# Designing a minibinder against a DUF3786 protein

The target is a DUF3786 domain-containing protein from a Candidatus Bathyarchaeota archaeon.

Target sequence: MEVKSMRKVNVSNLVGLDAFEGGFYHKKFVEESLKQRAEVLKHLSAEDMVKVAAIVGGEVVDLKIGEATGWAIMVKPLPNLEIFYILQRGEPEFEDRIHVLFSKDALNLGIPAEDVADFVVLYANALIYAARKVRNDLPKISRYL

Starting binder: QDRAEERFERRIKIFEQMREFFLERIEQSNDELVEERKDFGFFLFEQFEEDIVELRRFRRRFR

All structures and binding effects described here are computed predictions, not measurements.

## The binder's helices and C-terminal end

Problem: Binder R11 forms a salt bridge with target D118, and binder F40 rests against target V56, A126 and Y129. What do R11->M and F40->A do together?

Solution: The pair is predicted to be neutral, so the starting design remains the current lead. The pose shifts: M11 touches target D118, A40 meets target I55, and binder R7 gains salt bridges to target D115 and D118. Gains and losses may cancel.

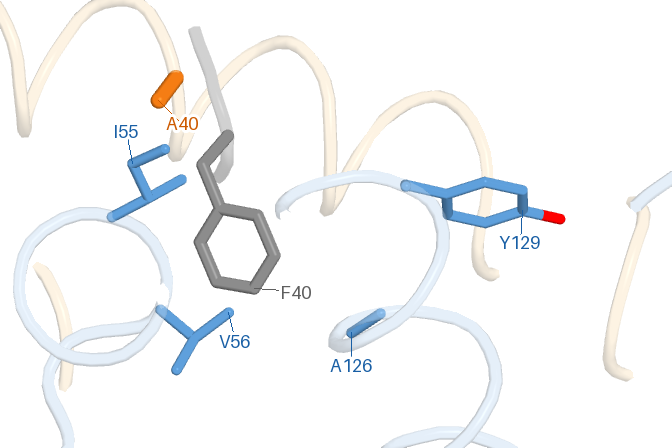
F40->A, with the old side chain gray, the new one orange, and target I55, V56, A126 and Y129 blue. Dashes in these pictures mark polar contacts in a single prediction; the discussion ignores those that don't recur across predictions.

Problem: Binder R59 and F62, late in helix 2, make no lasting contact with the target. Do R59->V and F62->E matter?

Solution: They are predicted to be neutral and are dropped. Neither replacement engages the target, which probably explains why the change in charge matters little.

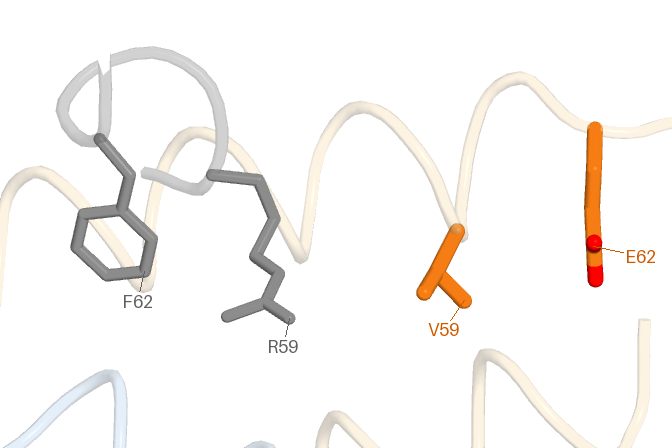
R59->V and F62->E, old binder overlaid on the new pose, with no target residue nearby.

Problem: Binder R11 pairs with target D118, while binder R37 hydrogen-bonds to the backbone of target A54. What follows from R11->S and R37->E?

Solution: This variant is predicted to be strongly deleterious and is discarded. It cannot be placed reliably on the target. Losing a polar anchor on each helix may be responsible, but the mutations cannot be judged separately.

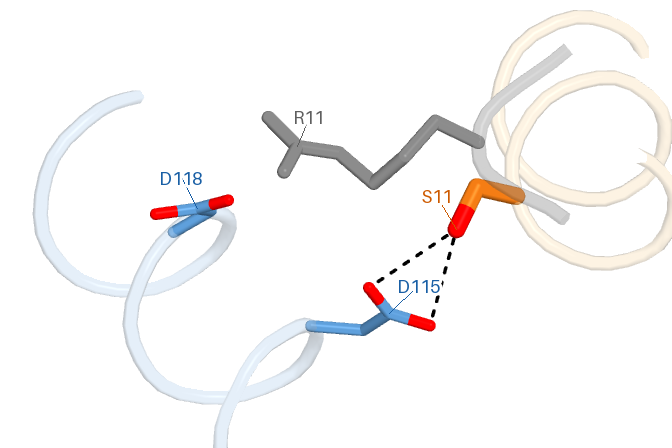
R11->S near target D115 and D118.

Problem: What about R59->V alone, where the binder's arginine has no steady partner on the target?

Solution: The predicted effect is neutral, and the current lead stands. V59 stays outside the interface, although binder F43 picks up a contact with target A126.

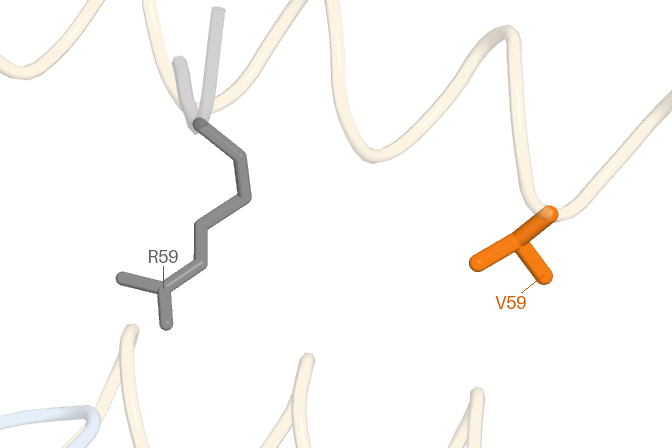
R59->V, old binder overlaid on the new pose, with no target residue in range.

Problem: Binder F58 also lies outside the interface. Does adding a hydroxyl through F58->Y change anything?

Solution: The mutation is predicted to be neutral and is not kept. The tyrosine finds no lasting partner on the target either.

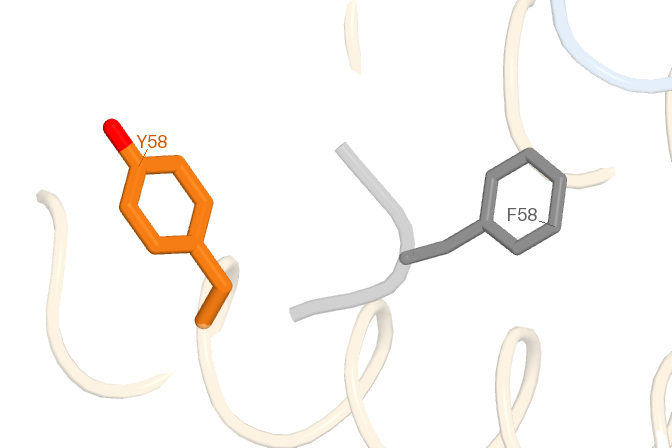
F58->Y in overlaid binders, with no target residue close enough to draw.

Problem: The ring of binder F62 does not engage the target. How does the smaller, still hydrophobic side chain of F62->L fare?

Solution: It is predicted to be neutral, so F62 stays. L62 remains unengaged. Elsewhere, the backbone of binder D39 gains a hydrogen bond to target Y129, binder F43 reaches target A126, and binder R10 loses its packing against target D115.

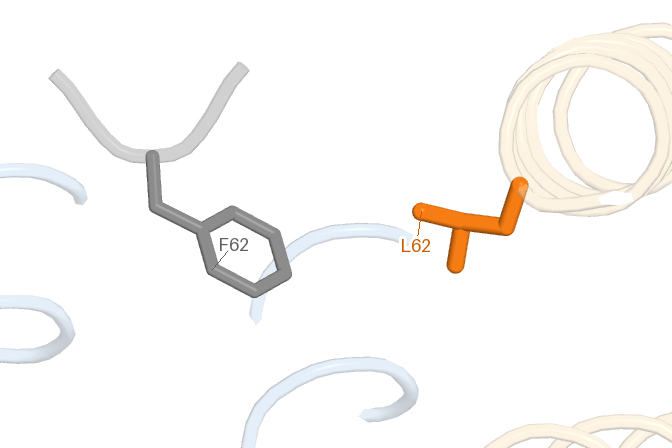
F62->L in overlaid binders, away from target residues.

Problem: Neither binder F62 nor the terminal R63 holds on to the target. What happens with F62->V and R63->Q?

Solution: The prediction is neutral, and neither is adopted. Both replacements remain free of the target, so bulk and charge here seem unimportant.

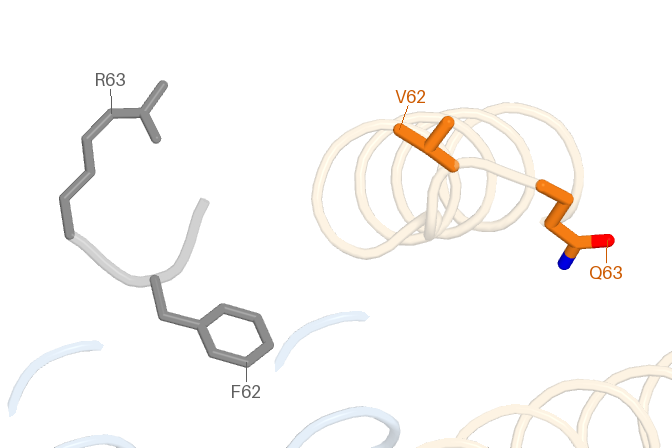
F62->V and R63->Q in overlaid binders, with no neighboring target residue.

Problem: Binder D39 and R59, both in helix 2, lack stable target contacts. What comes of D39->E with R59->V?

Solution: The combination is predicted to be neutral, leaving the current lead unchanged. The longer E39 does hydrogen-bond to target Y129 and form a salt bridge with target K133. Such polar contacts may only repay the cost of displacing water.

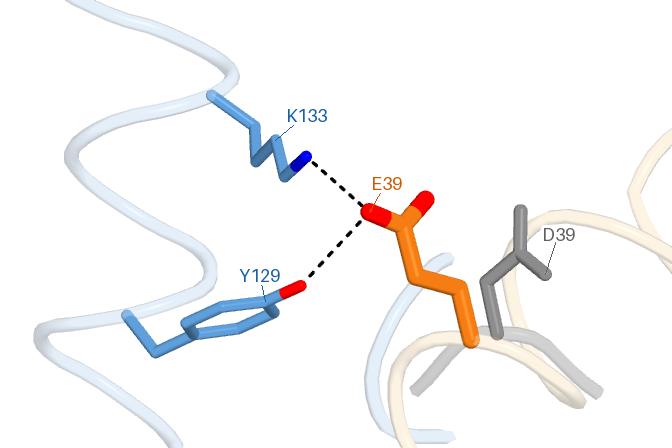
D39->E beside target Y129 and K133.

Problem: Binder R63 ends the chain without a steady target partner. Does R63->T make a difference?

Solution: It is predicted to be neutral and is set aside. T63 is likewise unengaged, consistent with this end contributing little.

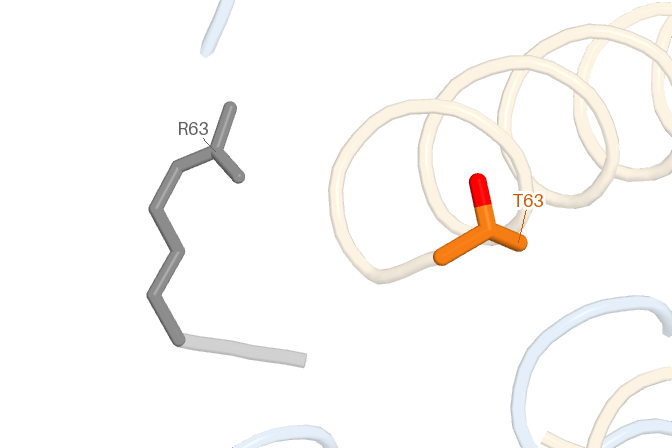
R63->T in overlaid binders, with no target residue within reach.

## Helix 1 and the target loop around P77

Problem: Binder M18 lies against target F119 and L122, and binder R25 hydrogen-bonds to the backbone of target G57 and K76. What do M18->F and R25->Q bring?

Solution: The pair is predicted to be beneficial, and this variant becomes the current lead. F18 keeps the methionine's partners and adds target P77 and Y123, while Q25 only grazes target K76. Binder F48 also reaches target F119. The ring plausibly fills this hydrophobic patch well enough to outweigh the lost hydrogen bonds, though neither mutation is tested alone.

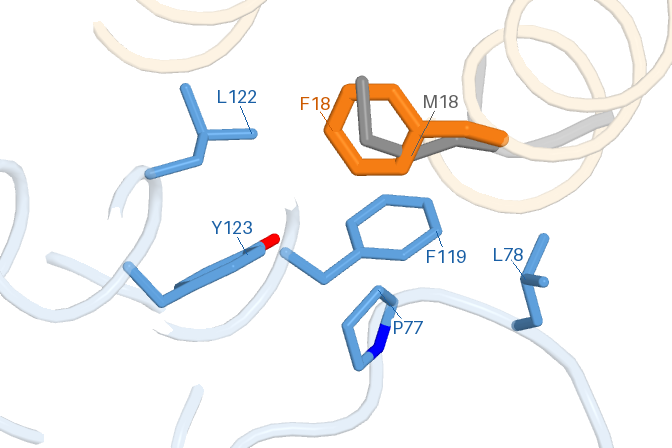
M18->F among target P77, L78, F119, L122 and Y123.

Problem: One helical turn from F18, binder F22 just brushes target Y123. What does F22->I do?

Solution: The mutation is predicted to be beneficial and joins the current lead. I22 lightly touches target K76, P77 and Y123. A smaller side chain may fit better beside binder F18, but such faint contacts do not explain the gain.

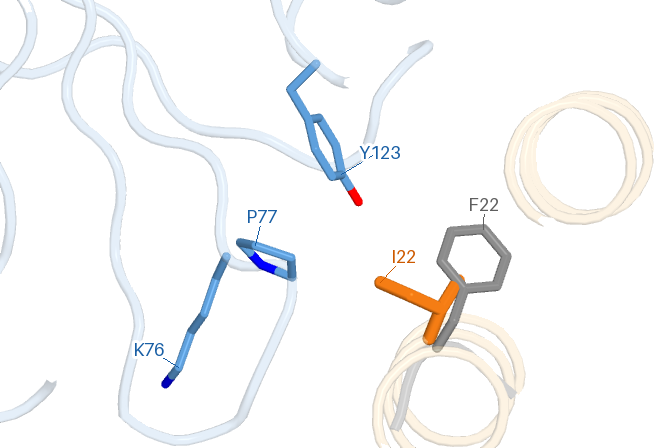
F22->I near target K76, P77 and Y123.

## The target surfaces around Y129 and P79

Problem: Binder F40 now contacts target I55, V56, A126 and Y129, and binder L44 contacts target L122 and Y123. How do F40->Y and L44->M fare?

Solution: They are predicted to be deleterious and are rejected. Y40 keeps target I55 and Y129 but trades V56 and A126 for A130 and K133, while M44 adds target A126. The larger, more polar ring may fit poorly, or the flexible methionine may cost more to hold in place.

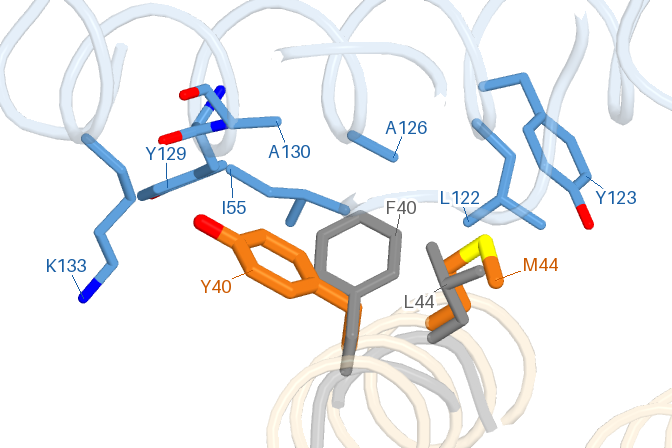
F40->Y and L44->M with target I55, L122, Y123, A126, Y129, A130 and K133.

Problem: Binder F21 lies along the target loop from K76 to P79, and binder F40 sits against target I55, V56, A126 and Y129. What results from F21->Y with F40->A?

Solution: This variant is predicted to be strongly beneficial and takes over as the current lead. Y21 keeps the same loop contacts, and A40 touches target I55 and Y129. Binder F43 gains target N125 and A126, and binder L44 also reaches A126. Removing bulk may let helix 2 settle closer, though this variant cannot divide the credit. F40->A brings no net predicted gain alongside R11->M in the starting design, so context seems to matter.

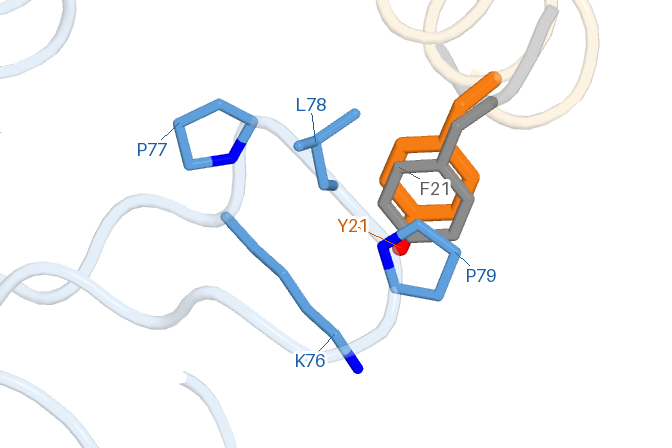
F21->Y against target K76, P77, L78 and P79.

## The edges of the interface

Problem: Binder R11 still pairs with target D118, while binder E32, in the connecting loop, has no regular target contact. What do R11->M and E32->S do?

Solution: The predicted effect is strongly deleterious, and both are dropped. No dependable bound arrangement emerges. Losing the salt bridge is a plausible cause, but the first variant tolerates R11->M with a shifted pose. That adjustment may be unavailable here, or E32->S may disturb the loop.

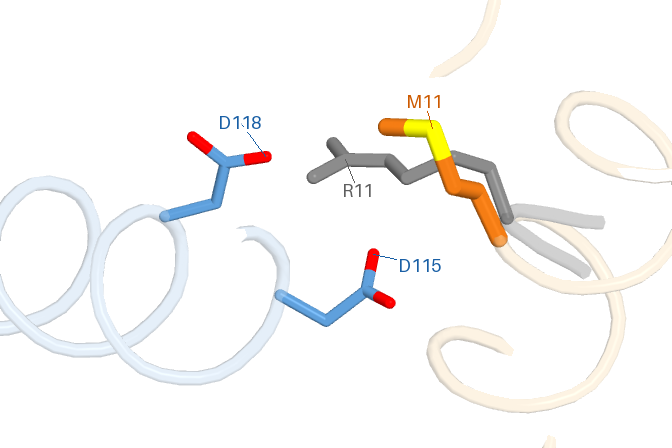
R11->M, with the variant laid onto the earlier pose, near target D115 and D118.

Problem: Binder Y21 covers target K76 through P79, and binder E50 sits on helix 2 without a stable target partner. What about Y21->F with E50->M?

Solution: The pair is predicted to be neutral, so the current lead keeps Y21 and E50. F21 makes the same loop contacts, and M50 stays unengaged. Unless the mutations offset each other, the hydroxyl is dispensable, which points to F40->A as the likelier source of the earlier gain.

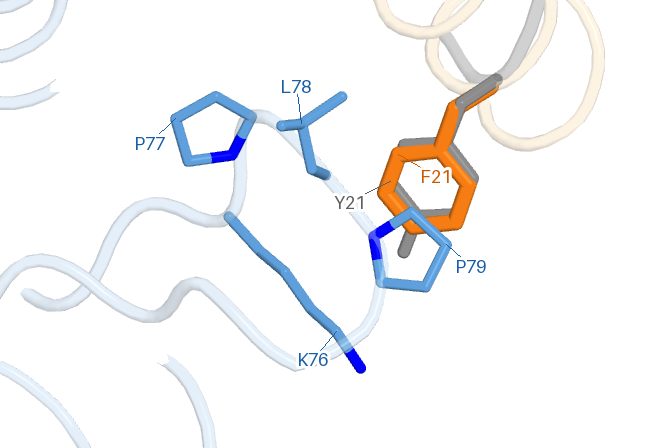
Y21->F against target K76, P77, L78 and P79.

Problem: Binder R37 now leans on target G57, while binder E50 remains outside the interface. What is the effect of R37->Q and E50->K?

Solution: Together they are predicted to be strongly deleterious, and neither is kept. The binder has no trustworthy placement, so contacts cannot explain the result. The loss of arginine, the charge reversal or their combination could be responsible.

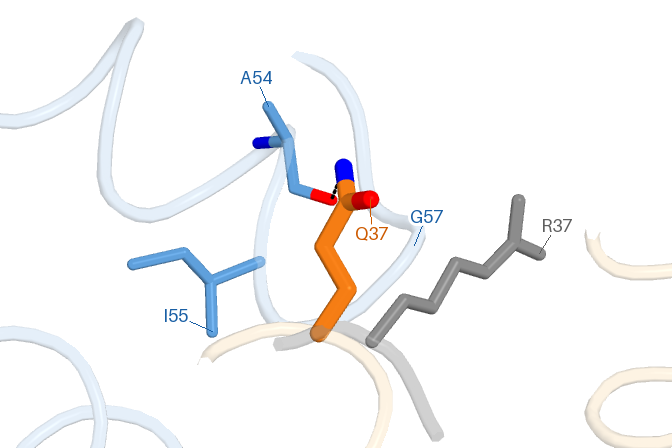
R37->Q near target A54, I55 and G57.

Problem: Binder E36 touches target I55, and binder R37 touches target G57. How does E36->L with R37->Q turn out?

Solution: This variant is predicted to be neutral and is not adopted. L36 contacts target I55 and K133, while Q37 touches target I55 and hydrogen-bonds to the backbone of target A54. Binder L33 gains target K51, but binder A40 loses target Y129. Glutamine can therefore be tolerated here, which casts suspicion on E50->K in the previous variant, unless L36 compensates.

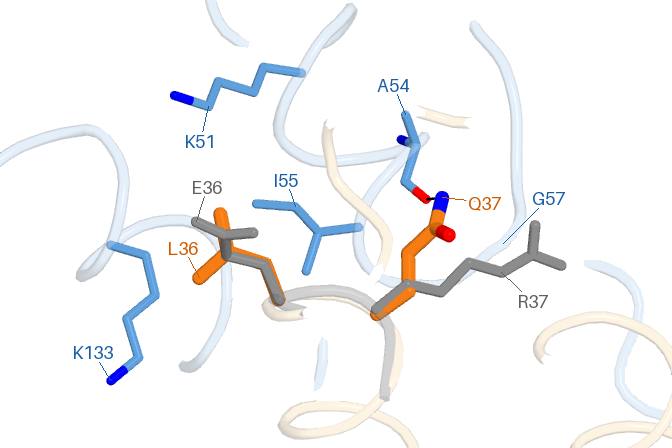
E36->L and R37->Q with target K51, A54, I55, G57 and K133.

## The whole interface

The best design carries M18->F, F21->Y, F22->I, R25->Q and F40->A. Together they are predicted to be strongly beneficial relative to the start, with a confidently modelled interface.

Final binder: QDRAEERFERRIKIFEQFREYILEQIEQSNDELVEERKDAGFFLFEQFEEDIVELRRFRRRFR

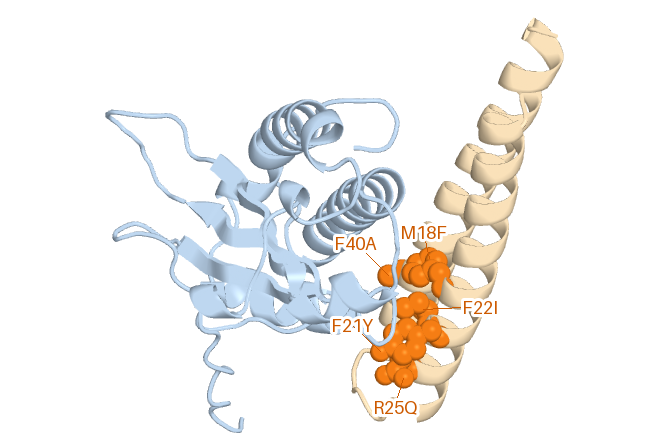
The final complex, with the target pale blue, the binder pale orange and the side chains that differ from the start as orange spheres.

The predictions favor a binder that offers this target positive charge beside a broad hydrophobic face. Binder arginines at 7, 10 and 11 meet the target's acidic E114, D115 and D118. Binder I14, F18, L44 and F48 cover the patch around target F119, L122 and Y123. An aromatic ring at binder position 21, either phenylalanine or tyrosine, lies along the target's K76 to P79 loop, and isoleucine is preferred to phenylalanine at 22.

On helix 2, the predictions appear to favor a small residue at 40, with binder F43 against target N125, A126 and Y129, and binder Q47 hydrogen-bonded to target N125. They disfavor tyrosine at 40 combined with methionine at 44, and they suggest caution in replacing R11 or R37, whose tolerance varies with the accompanying mutations. The changes tried at the binder's C-terminal end offer no predicted gain.